# Designing a minibinder against NEURL4

Our target is human Neuralized-like protein 4, or NEURL4. We work with this portion of it: TLEFLENHGKNILLSNGNRTATRVASYNQGIVVINQPLVPQLLVQVRIDFLNRQWTSSLVLGVITCAPERLNFPASACALKRAAWLLRGRGVFHNGLKICEKFGPNLDTCPEGTILGLRLDSSGGLHLHVNGVDQGVAVPDVPQPCHALVDLYGQCEQVTIVNP

We start from an 80-residue minibinder: SKYRVTIEVEGDPEALKRVALMIRFIAEKLGLKVEIEVKDGKLRITIEGLSEELAKELAEYLKLLAEDWGLKVEVKIEES

The two are predicted to dock like this:
Amino acid sequence: TLEFLENHGKNILLSNGNRTATRVASYNQGIVVINQPLVPQLLVQVRIDFLNRQWTSSLVLGVITCAPERLNFPASACALKRAAWLLRGRGVFHNGLKICEKFGPNLDTCPEGTILGLRLDSSGGLHLHVNGVDQGVAVPDVPQPCHALVDLYGQCEQVTIVNP
Amino acid sequence: SKYRVTIEVEGDPEALKRVALMIRFIAEKLGLKVEIEVKDGKLRITIEGLSEELAKELAEYLKLLAEDWGLKVEVKIEES
């Protein structure tokens, strides 16, 4: 069963059998990681449940390729300088370098109810899905094993895993 | 006023192919001109038209990328 790992950002409260993550303070310290690695044909899906429009930036979505159980998380995902492939706003980042200026929709403007998905294709390419629609390959070759990561940053205060 | 980054990498052939694919992808997405060639059993990658700041950032990134995949790497930044 897909769940968020107990190792998470310090401002996160897990609920709903660890399938819902809520950031209960501040604007950061909201990194969560899904417990099972991505494998071909697994589409990990999270729904944006609650946004606070006080902030201008929203969630970051991506993958990490290091072991997540004992990782010491920084205050925000974009501070990860190794083993991380991230989607923020319209950009794609790897280990702190923006490697693509414009991919998919702007995550900062996704409304409540948006379902965001991540999967690997057979070549190791990372795909973003938005409300069931494949946005294409964000990165062509992500090392495996890797785990999906969500940073409940800024606007984003709650997400829920909605995999069946 | 423009800079060039040259890296030479050597090691496992499959790792070399993966590094080359990633660099072509990044260069395409950033709109950078890249040349990749095999010379003396090494993969030589040259990226042109960079600001000084981007050249330094890209050189460090590419060095770490190659090392993460077990490759020997040398990196040079030149004003061009």

The site on the target combines strands, carrying Trp85, His94, Leu97 and Ile99, with loops around Arg82 and Asp141. Every structure and every shift in binding you will meet is computed, not measured. Each variant is built on the best design so far, which I call the reference, and compared with it.

## Helix 1 and its neighbour, helix 2

We begin with M22R in helix 1 and W69Y in helix 2. The starting design cannot be placed reliably on the target, so the old residues' contacts are unknown. Think of this pair as a predicted downgrade to binding. The variant cannot be placed either, leaving no structural explanation.

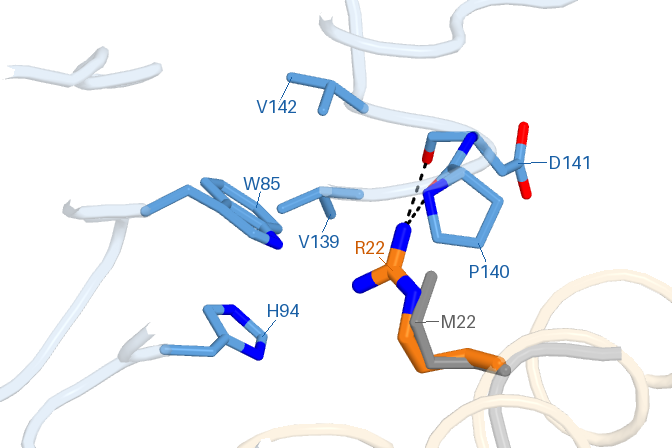
M22R, with the old side chain gray, the new one orange, and target residues, including Trp85, Pro140 and Asp141, blue. These views use one predicted model apiece and draw its polar contacts as dashes; some don't hold up in repeat predictions, and the text doesn't count them.

From the same uncertain start come E14R and F25W, both in helix 1. As a result, predicted affinity increases, and this becomes the reference. The binder now settles into place, with Trp25 against the target's Ile99 and Pro140, while Arg14 finds no lasting partner. The broader ring plausibly anchors the helix, although the changes arrive together.

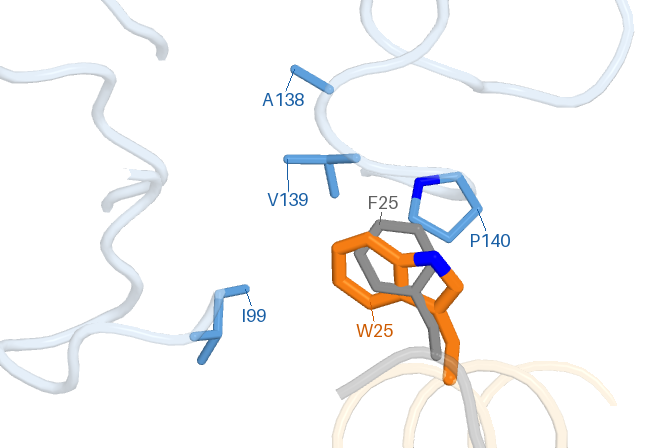
F25W beside the target's Ile99 and Pro140.

Next, R14E reverses that free arginine, and D68N replaces an aspartate that forms a salt bridge with the target's Arg82. Relative to the reference, the pair is predicted to bind far worse. No dependable pose remains, perhaps because asparagine keeps aspartate's shape but loses its charge.

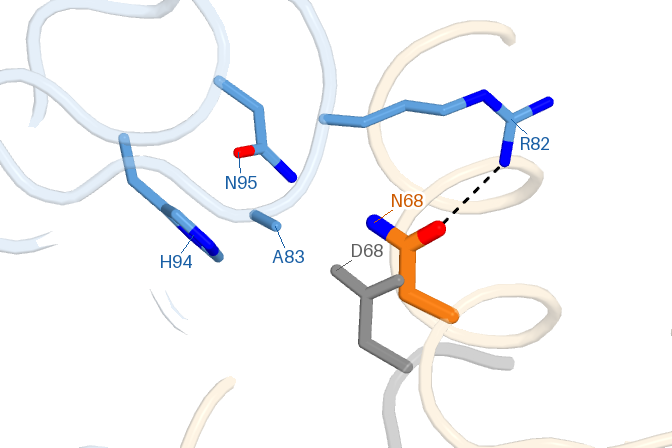
D68N near the target's Arg82 and Ala83.

Now R14E comes with L64W, at a leucine that grazes the target's Lys81 and Arg82. The model expects binding to fall sharply. The placement becomes uncertain; tryptophan may be too bulky for this edge.

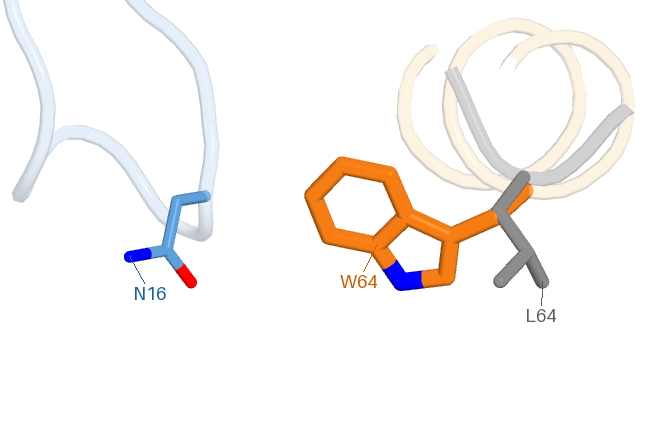
L64W, with the old binder overlaid on the new pose and the target's Asn16 drawn.

Then R14E joins I26F, where the isoleucine rests on the target's Ile99. For this binder, the pair greatly hinders predicted binding. Again we have no trustworthy pose. Possibly the rigid ring cannot fit where isoleucine does.

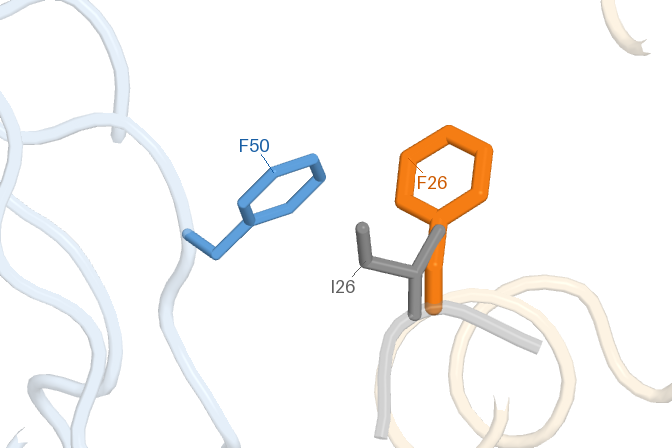
I26F, with the old binder overlaid on the new pose and the target's Phe50 drawn.

## The margins of the interface

Take R14E with L58M in helix 2, where neither old residue keeps contact with the target. Think of this as neutral for predicted binding, so the reference stays. Met58 only brushes the target's Leu97. Since R14E is tolerated here, its partners are the likelier causes of the three preceding losses.

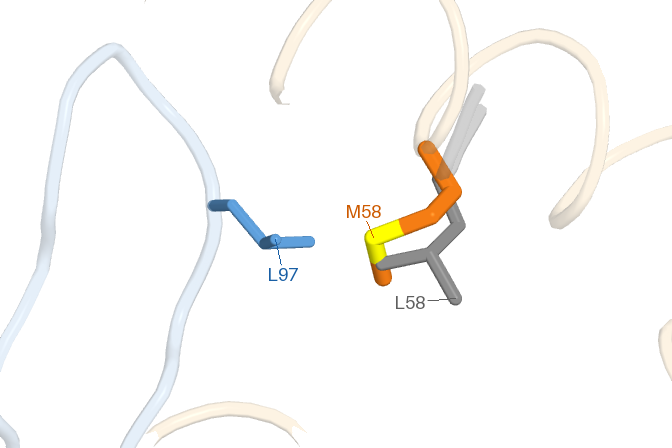
L58M beside the target's Leu97.

Now pair R14E with S80T, at the binder's end, where serine also has no steady partner. As a result, computed affinity increases slightly, and both changes enter the reference. Neither new residue engages the target, so contacts do not explain the gain.

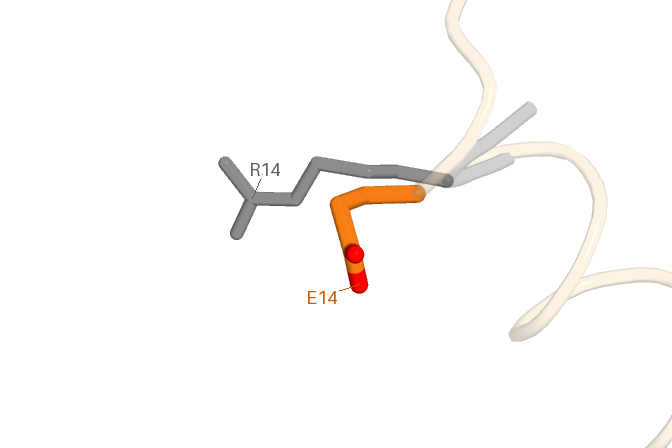
R14E, with no target residue close enough to draw.

L21R and T80S also replace residues without stable target contacts. Relative to the reference, this variant is predicted to bind about the same, and we leave it behind. Arg21 gains no partner, which may be why its charge matters little.

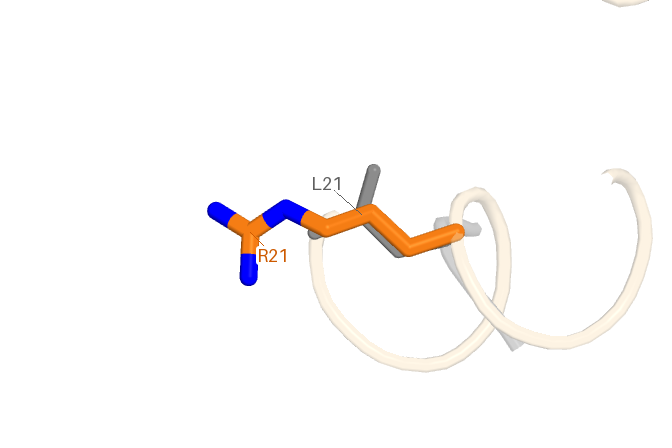
L21R, with no target residue near enough to show.

## Around the target's Trp85 and His94

M22L, again with T80S, replaces a methionine lying against the target's Trp85, Pro140 and Asp141. The model expects binding to fall slightly. Leu22 keeps only Trp85, and the binder's Trp69 loses Asp141, although its Arg18 and Lys29 pick up the target's Pro143 and Cys100, respectively. Branched leucine probably lacks methionine's reach from strand to loop.

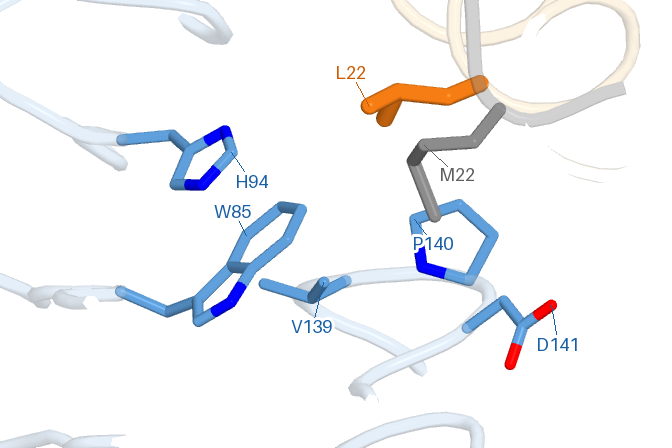
M22L among the target's Trp85, Pro140 and Asp141.

Next come T80S and L65W, at a helix 2 leucine that sits against the target's His94. For this binder, the pair slightly helps predicted binding and becomes the reference. Trp65 reaches both Trp85 and His94 on the target, while the binder's Trp69 lets go of Asp141. The added aromatic surface may outweigh that loss.

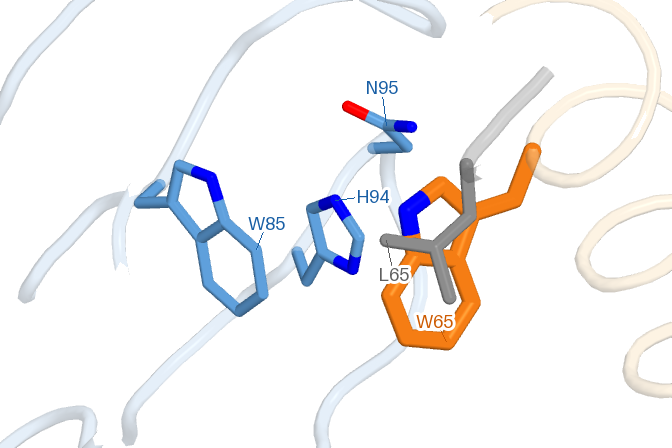
L65W beside the target's Trp85, His94 and Asn95.

Now consider R18Y, M22L and W65L together. Beforehand, Arg18 forms a salt bridge with the target's Asp141, Met22 spans its Trp85, Pro140 and Asp141, and Trp65 covers its Trp85 and His94. Think of the trio as a slight downgrade in predicted binding. Tyr18 hydrogen-bonds to the backbone of Asp141 and leans on that residue and Pro143. But Leu22 touches only Trp85, Leu65 just skims His94, and the binder's Trp25 loses Ile99. Tyrosine's gains may not repay the lost charge pair and packing, though we cannot separate the three changes.

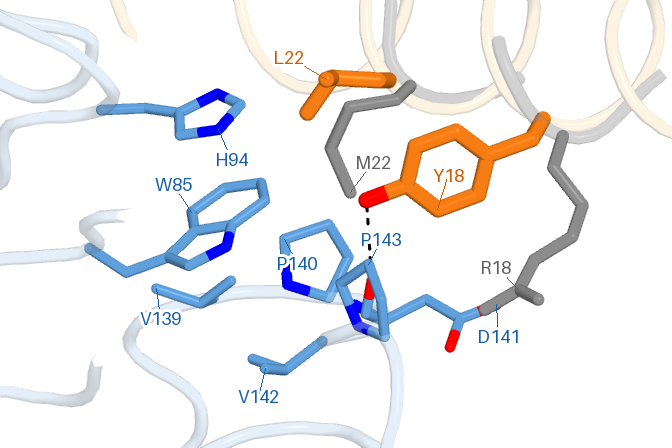
M22L and R18Y near the target's Trp85, Pro140, Asp141 and Pro143.

L64I replaces a leucine in light contact with the target's Arg82, while W65L takes the ring off its Trp85 and His94. As a result, modelled affinity holds, and the reference stands. Ile64 sits more closely on Arg82, and Leu65 retains His94. Elsewhere, the binder's Lys29 and Trp69 gain contacts while its Leu30 and Glu57 lose them, so the effects may cancel.

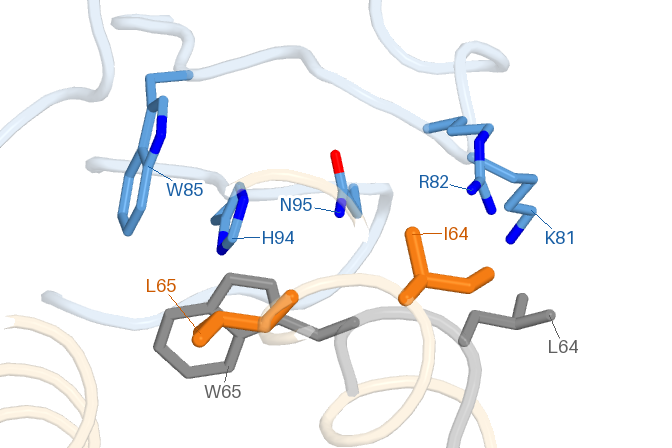
W65L and L64I with the target's Arg82, Trp85 and His94.

The same W65L now accompanies I47F, at a strand 3 residue with no regular target contact. Relative to the reference, this pair is expected to bind worse. Leu65 still meets the target's His94, and the binder's Glu67 gains a salt bridge to Arg82, so the interface offers no full explanation. Phe47 does not engage the target and might disturb the binder's own packing.

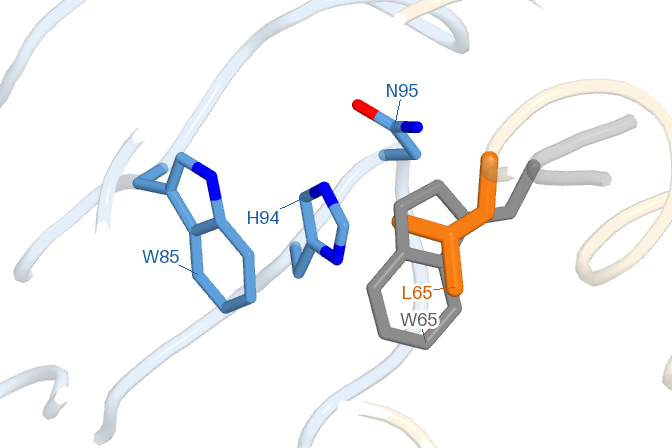
W65L near the target's Trp85, His94 and Asn95.

## Helix 2, from the target's His94 to Arg82

W65F, on its own, replaces the tryptophan touching the target's Trp85 and His94. The model expects binding to rise, and we have a new reference. Phe65 keeps His94, while the binder's Trp25 now reaches Trp85 and its Lys29 reaches Ile99. A smaller ring may preserve aromatic packing while leaving room for helix 1.

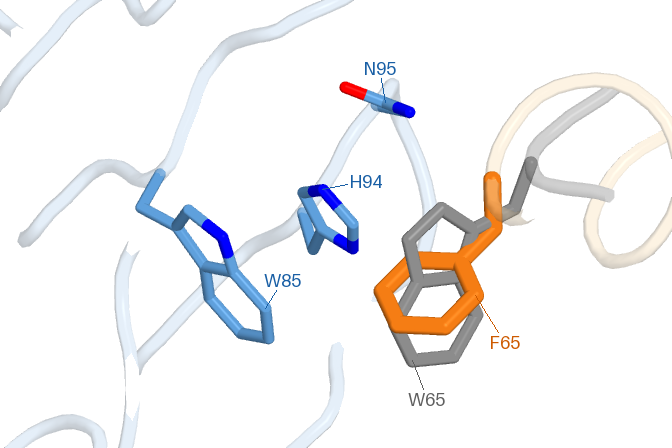
W65F beside the target's Trp85, His94 and Asn95.

F65L removes that ring from His94, and D68M replaces an aspartate that pairs with the target's Arg82, touches its Ala83 and hydrogen-bonds to that alanine's backbone. For this binder, the combination severely hinders predicted binding. No reliable pose survives. Earlier references dock with Leu65, so suspicion falls on methionine, which cannot reproduce aspartate's polar interactions.

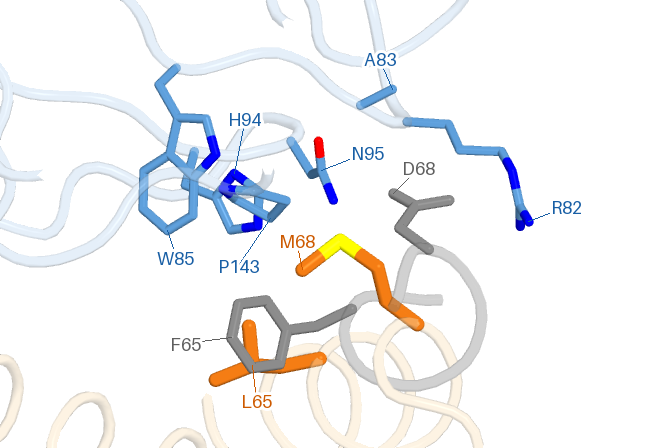
D68M and F65L near the target's Arg82, Ala83 and His94.

## The whole interface

The best design is therefore the W65F variant: SKYRVTIEVEGDPEALKRVALMIRWIAEKLGLKVEIEVKDGKLRITIEGLSEELAKELAEYLKLFAEDWGLKVEVKIEES

It differs from the start only by F25W and L65F, yet is predicted to bind far better, with moderate confidence in the modelled interface.

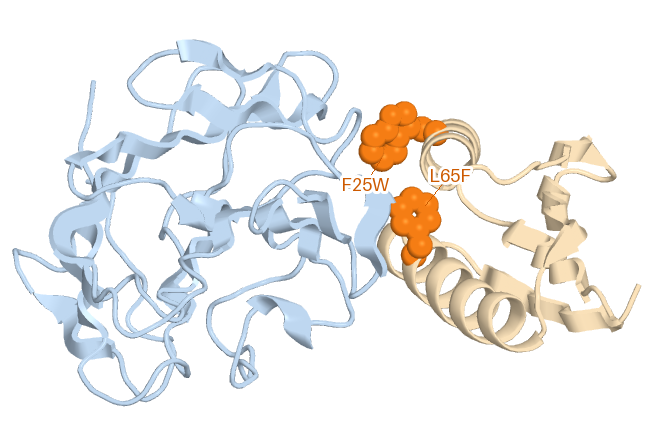
The final complex, with the target pale blue, the binder pale orange, and side chains that differ from the start as orange spheres.

So what does this target want? On helix 1, the predictions favor tryptophan at 25, covering the target's Trp85, Ile99 and Pro140, with Lys29 alongside. They lean toward a long, flexible methionine at 22 and retain arginine at 18, opposite the target's Asp141.

On helix 2, they favor a medium-sized aromatic ring at 65 against the target's His94, and a negative charge at 68 facing its Arg82. The binder's Tyr61, never varied, hydrogen-bonds to His94, while its Leu64 and Glu67 also meet Arg82 and its Trp69 rests on Pro143.

The cautions come from combined changes, so hold them more loosely. The predictions disfavor aromatic bulk at binder positions 26, 47 and 64, and both variants that give up the charge of Asp68 fare far worse.